A phenylalanine sits on one strand of our target, an oily ring in a site otherwise rich in lysine and arginine. The target is a ubiquitin-like domain-containing protein from Saccharomycetales, and facing it is an 85-residue helical minibinder. The structures are computed, not measured, so read every effect on binding as a prediction.

Target: MSEAAENVKPEGTGSTPVDVHINVKVTDNDSEVFFKIKPTTPLRKLTDSFCSRVGKDKSQLRFLYEGEAINDTDTAGDLGIQSGDIIEAHQEQLGGR

Starting binder: SNPIDEIENIIISFLLKIVKILDDIIQILKEIAKKSGSDELMIIKLKIKKLFNEIITELMEIVFELEERQEERREEEERRRRNNQ

Here is the predicted structure of the unmutated complex.
Amino acid sequence: MSEAAENVKPEGTGSTPVDVHINVKVTDNDSEVFFKIKPTTPLRKLTDSFCSRVGKDKSQLRFLYEGEAINDTDTAGDLGIQSGDIIEAHQEQLGGR
Amino acid sequence: SNPIDEIENIIISFLLKIVKILDDIIQILKEIAKKSGSDELMIIKLKIKKLFNEIITELMEIVFELEERQEERREEEERRRRNNQ
């Protein structure tokens, strides 16, 4: 009986390769900002930083990856974003009626 | 009051100030090149913008890493408090 082996908890895999970063560009028609992130980084960090750096109000924009809207809690890994890929910022369509 | 968080906050604040300065310089160069209309100044502006954007990208990667470490520590502390309920 290997109950002393219970102090081995392989549930915590020690594999956190620090070399796993991807380069993602965020762009609207006027500006482009590049980010180096892990696939586990929440995309809100990119969209927040983009808006802060270009001086735009995040509530006025929607962000798309391959034509689909992204959410702040999504990660690059969740959406299958590869290094060199682009996130597009577009004016939010609020139906101004 | 975590001393590691405090050191990291100082580093994050410093890095964000550097990013702001580099962004401001890029904006100034953009305005100079636009006003002059010179092809030579436009080429110089593009080269400097590329260099500064590369630096900014690396600085922001460090900022994101530090913030992630802080969030992980905070989440672990919250889990501990709930388990001690």

That ring is the target's F35. The binder meets the site mainly with its second helix, while its first reaches the target's R53. Every edit is to the binder, and each round starts from the best design so far, the parent sequence.

Problem. We change N to D at position 53 and E to Y at position 61. The asparagine grazes the target's R53; the glutamate hydrogen-bonds to H21 and lies against K36. Would you kindly tell me whether this is a gain or a loss?

Solution. A predicted gain, and both edits enter the parent sequence. D53 rests on the target's F34, while Y61 gives up the hydrogen bond but spans H21, K36 and I37. Broader packing may help, though neither edit can claim the credit alone.

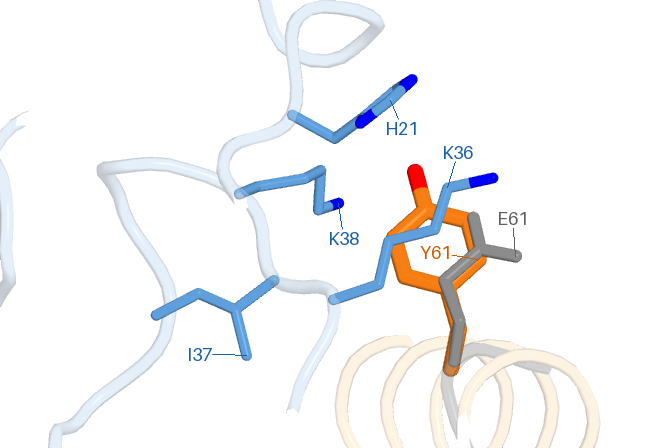
E to Y at position 61, with the old side chain gray, the new one orange and the target's H21, K36, I37 and K38 blue. The close-ups each come from a single predicted structure, whose polar contacts are dashed; the text follows the consensus of the predictions, so the two can differ.

Problem. Next come D to E at position 23, which pairs with the target's R53, and T to L at position 57, which touches F35 and K36 and hydrogen-bonds to the F34 backbone. Excuse the basic question, but what happens to affinity?

Solution. Predicted affinity falls, so we keep neither. E23 retains the salt bridge and L57 contacts F34, F35 and K36, but the binder's D53 leaves F34. Leucine may crowd the strand, though the edits are not separated.

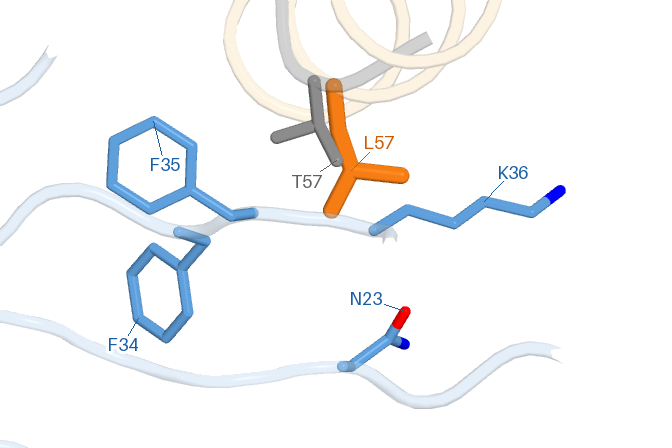
T to L at position 57, beside the target's N23, F34, F35 and K36.

Problem. Take M to I at position 60, which brushes the target's S49, and E to K at position 68, which pairs with K38. How does this look?

Solution. Very poor: predicted binding deteriorates sharply, and both are dropped. The complex cannot be placed reliably, so we have no contacts to read. Repulsion from K38 is plausible, but the branched isoleucine could also be responsible.

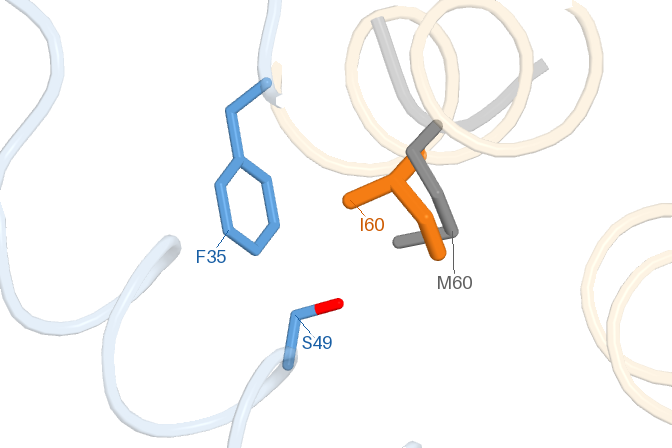
M to I at position 60, laid onto the earlier design's pose, near the target's F35 and S49.

Problem. True or false: T to A at position 57, removing the threonine that meets the target's F34, F35 and K36, weakens binding.

Solution. False; it is modelled as stronger, and we carry it forward. A57 touches only F35, but the binder's Y61 now reaches K38, and its E71 pairs with R44 and K45. A small, helix-friendly residue probably lets the helix settle closer.

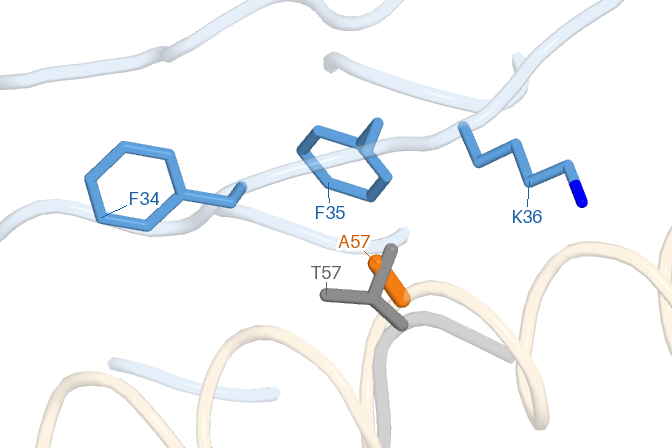
T to A at position 57, beside the target's F34, F35 and K36.

Problem. The binder's E58 lies along the target's K36 and forms a salt bridge with it. In your view, is E to I at position 58 a gain or a loss?

Solution. Seemingly a loss in predicted binding, so the parent sequence stands. Isoleucine still touches K36 but offers its charged tip nothing, a likely cost. The binder's E71 also loses its bridge to R44.

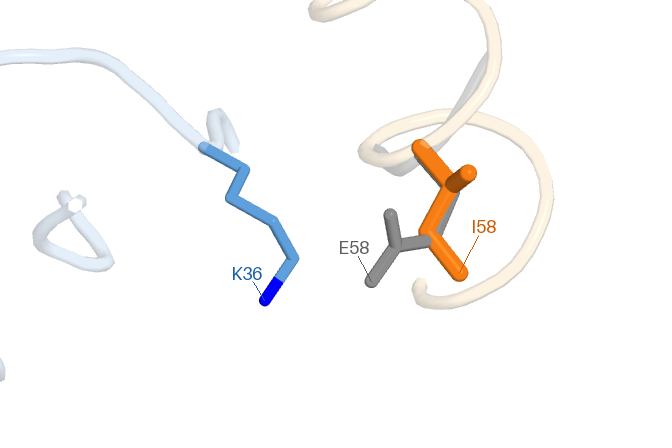
E to I at position 58, with the target's K36.

Problem. The binder's K49 forms a salt bridge with the target's E32. What does K to R at position 49 do to affinity?

Solution. It reduces it in the prediction, and lysine stays. Arginine hydrogen-bonds to the E32 backbone instead of pairing with the side chain. Apparently the same charge need not give the same geometry.

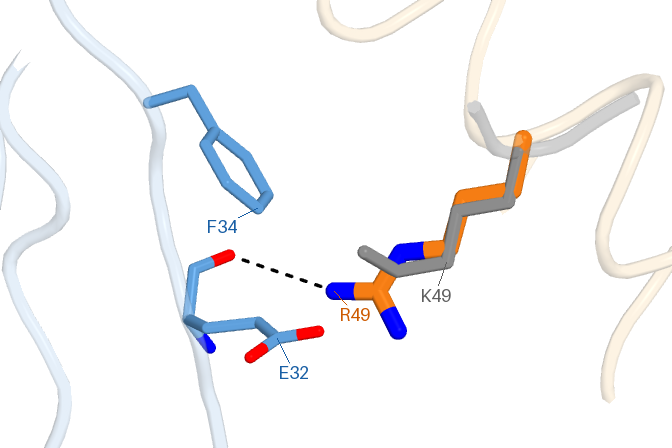
K to R at position 49, near the target's E32 and F34.

Problem. On the first helix, the binder's V19 leans against the target's R53. How does V to E at position 19 look?

Solution. Poor; computed binding deteriorates, and we discard it. Glutamate keeps the contact and adds a salt bridge, so the contacts do not explain the loss. Perhaps a second acid beside the binder's D23 costs more than it earns.

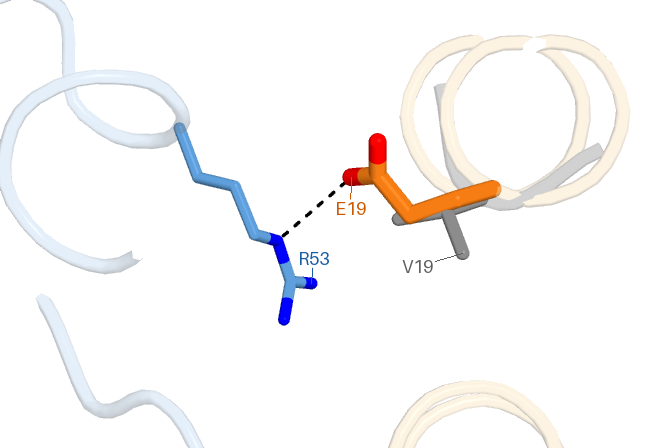
V to E at position 19, with the target's R53.

Problem. True or false: K to F at position 49, replacing the partner of the target's E32, makes a weaker binder.

Solution. True, it is predicted to be far weaker and is set aside. The ring finds no lasting contact, even with the target's F34 nearby. We seem to have traded a salt bridge for unused hydrophobic bulk.

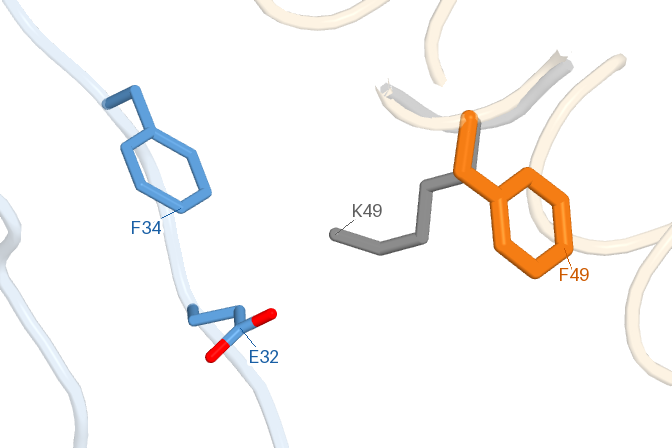
K to F at position 49, near the target's E32 and F34.

Problem. The binder's I56 now only skims the target's R53. Would you call I to A at position 56 a gain or a loss?

Solution. A predicted gain, and it joins the parent sequence. Alanine skims R53 too, and the binder's Y61 loses touch with K38, so the contacts offer no explanation. Alanine's preference for helices may contribute.

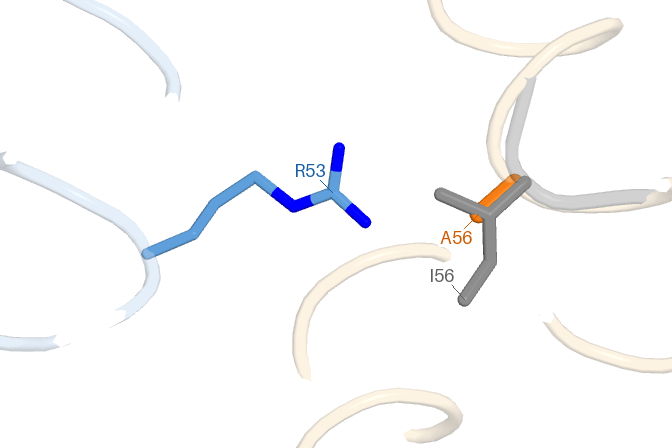
I to A at position 56, with the target's R53.

Problem. We combine K to Q at position 49 with E to L at position 68, which pair with the target's E32 and K38 respectively. What does that do to affinity?

Solution. It leaves predicted affinity about the same, and neither is adopted. Q49 makes no sustained contact, but L68 settles against the target's P42 and K45. The binder's Y61 gains H21 and K38 contacts, F64 reaches the target's S49, and D53 no longer sits near the like-charged E32. These changes may offset the two lost bridges.

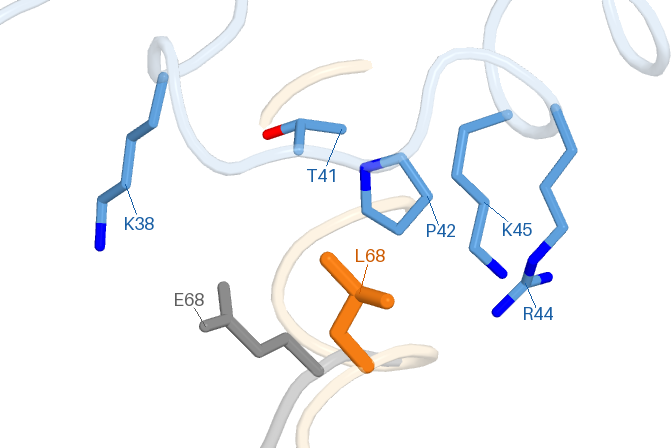
E to L at position 68, among the target's K38, T41, P42, R44 and K45.

Problem. Consider D to P at position 39, which makes no regular target contact, and E to D at position 65, which lies against K38 and pairs with it. How does the pair look?

Solution. Unremarkable, with modelled binding essentially unchanged, so we move on without them. P39 stays clear of the target and D65 keeps the salt bridge, suggesting that a shorter acid suffices.

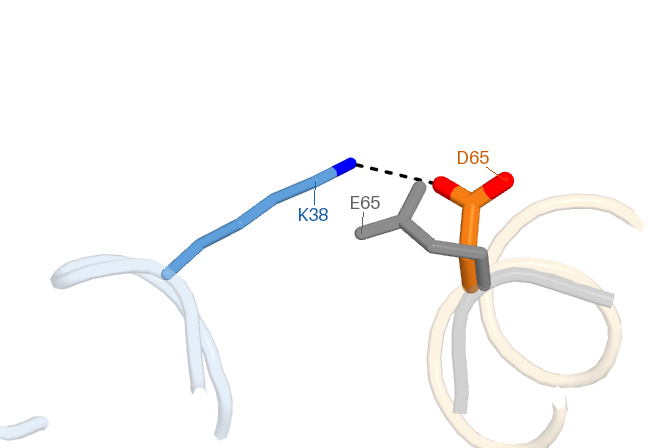
E to D at position 65, with the target's K38.

Problem. The binder's F64 nestles against the target's F35, I37 and K45. True or false: F to A at position 64 weakens binding.

Solution. True, by a large predicted margin, and phenylalanine stays. Alanine just brushes K45. The likely cost is leaving the hydrophobic patch of F35 and I37 uncovered.

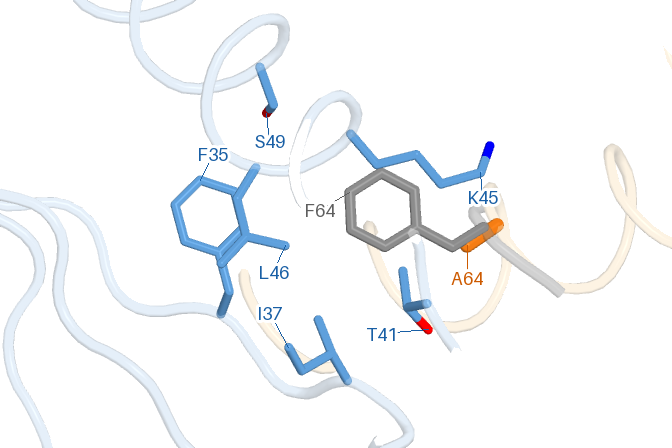
F to A at position 64, facing the target's F35, I37, T41, K45, L46 and S49.

Problem. Now try P to L at position 3, which has no persistent target contact, and Y to A at position 61, which rests on K36 and I37. Gain or loss, would you say?

Solution. Seemingly neither; the prediction is a wash, and the parent sequence stands. L3 makes no contact, A61 keeps only K36, and the binder's E65 loses its packing against K38. The tyrosine ring looks dispensable, unless L3 somehow compensates.

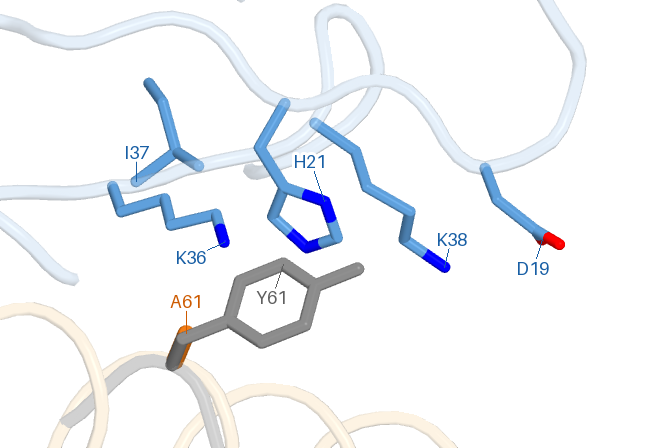
Y to A at position 61, near the target's D19, H21, K36, I37 and K38.

Problem. Return to the binder's E58 and its salt bridge with the target's K36. What does E to Q at position 58 do to affinity?

Solution. It leaves computed affinity roughly alone, and we keep glutamate. Glutamine hydrogen-bonds to K36. Set beside the isoleucine result, this suggests that a polar partner matters more than a full charge.

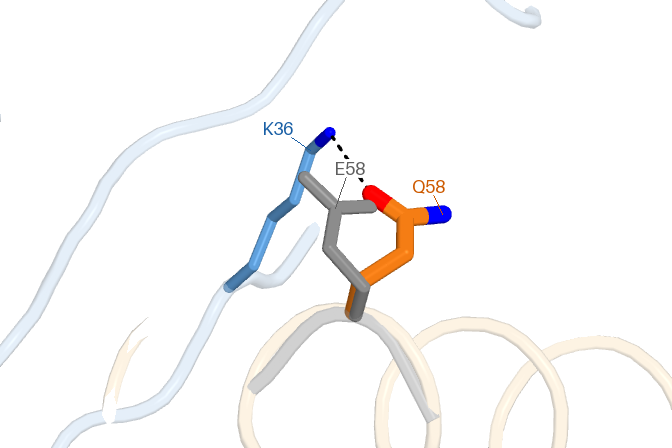
E to Q at position 58, with the target's K36.

Problem. The binder's A57 touches only the target's F35. How does A to F at position 57 look?

Solution. Poor; predicted binding deteriorates, and alanine remains. The ring reaches the target's N23, F34, F35 and K36, but the binder's D53 leaves F34 and its E65 no longer lies against K38. Bulk here probably props the helix away, consistent with the leucine variant.

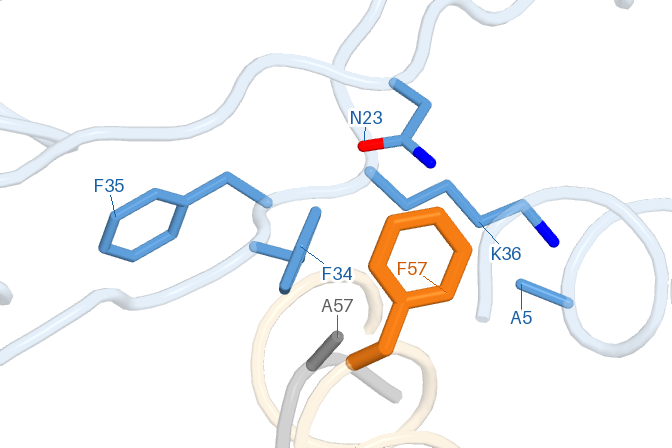
A to F at position 57, with the target's A5, N23, F34, F35 and K36.

Problem. We make E to D at position 68, which pairs with the target's K38, and E to R at position 71, which now only grazes R44. True or false: binding weakens.

Solution. False; predicted binding hardly shifts, and neither edit is kept. D68 only just reaches K38, and R71 holds no contact. Perhaps the binder's E65 satisfies K38 well enough alone.

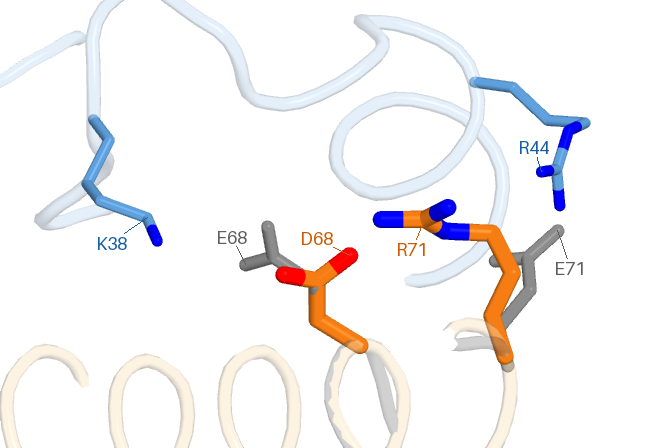
E to D at position 68 and E to R at position 71, with the target's K38 and R44.

Problem. Take F to M at position 64, which covers the target's F35, I37 and K45, with E to Y at position 65, a partner of K38. Kindly tell me, gain or loss?

Solution. A loss in the prediction, so both go. M64 retains F35 and K45 but misses I37, and Y65 finds no stable partner. Thinner packing, the missing salt bridge, or both could be responsible.

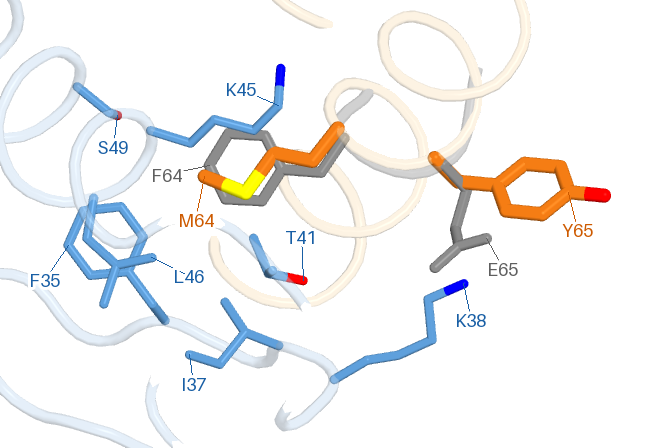
F to M at position 64 and E to Y at position 65, near the target's F35, I37, K38 and K45.

Problem. What does F to L at position 64, replacing the ring that meets the target's F35, I37 and K45, do to affinity?

Solution. It lowers expected affinity, and we keep the ring. Leucine holds only K45, and the binder's E65 loses its packing against K38. Hydrophobicity alone seems insufficient without phenylalanine's reach and flat face.

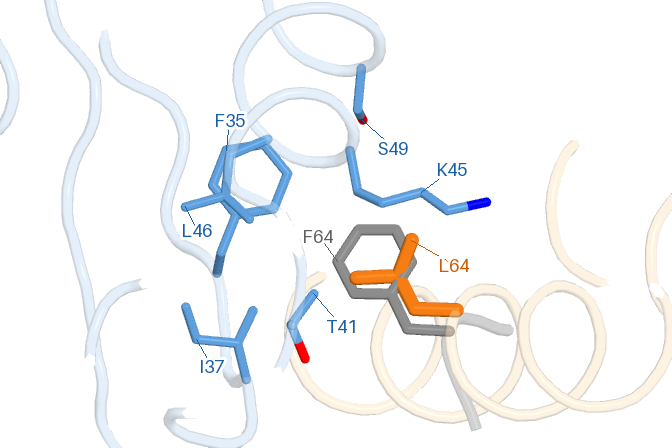
F to L at position 64, facing the target's F35, I37, T41, K45, L46 and S49.

Problem. How does K to H at position 49 look, given the lysine's salt bridge with the target's E32?

Solution. Poor; modelled binding deteriorates, and lysine is retained. Histidine makes no dependable contact, although the binder's Y61 regains K38. It is probably too short and too weakly charged to engage E32.

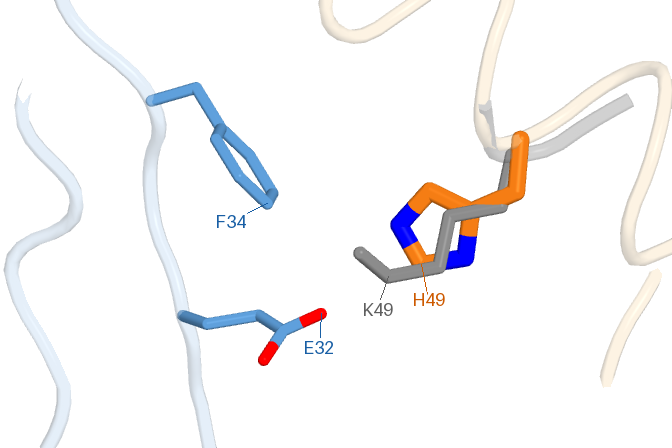
K to H at position 49, near the target's E32 and F34.

The best design overall carries N to D at position 53, I to A at position 56, T to A at position 57 and E to Y at position 61. It is predicted to bind far better than the start, with a confidently modelled interface.

Final binder: SNPIDEIENIIISFLLKIVKILDDIIQILKEIAKKSGSDELMIIKLKIKKLFDEIAAELMYIVFELEERQEERREEEERRRRNNQ

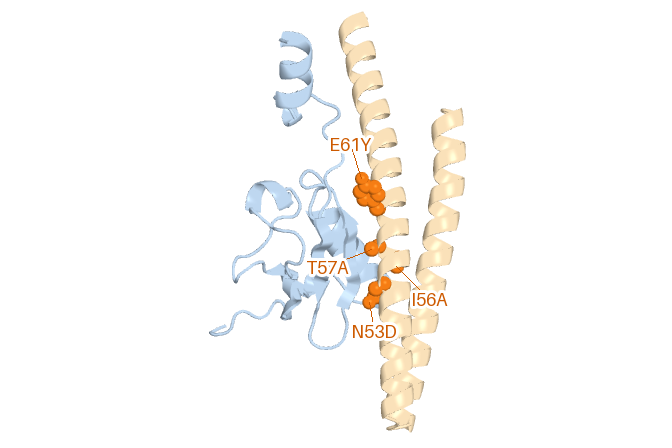
The final complex, with the target pale blue, the binder pale orange and the side chains that differ from the start as orange spheres.

So what does this target want? The predictions favor phenylalanine at binder position 64, covering the target's F35, I37 and K45, and small residues at 56 and 57. They favor lysine at 49 for the target's E32, a polar partner at 58 for K36, and valine over glutamate at 19, beside R53. Acids at binder positions 23, 65 and 67 meet the target's R53, K38 and K45, though none is tested alone. Positions 61 and 68 appear more forgiving, with the caveat that lysine at 68 belongs to a pair of edits that fares very badly.

The predictions argue against bulk at 57, a smaller side chain at 64, a hydrophobic one at 58, and arginine, histidine or phenylalanine at 49. They also warn against judging an edit by its new contacts alone, since a side chain can touch more of this target and still lower predicted binding.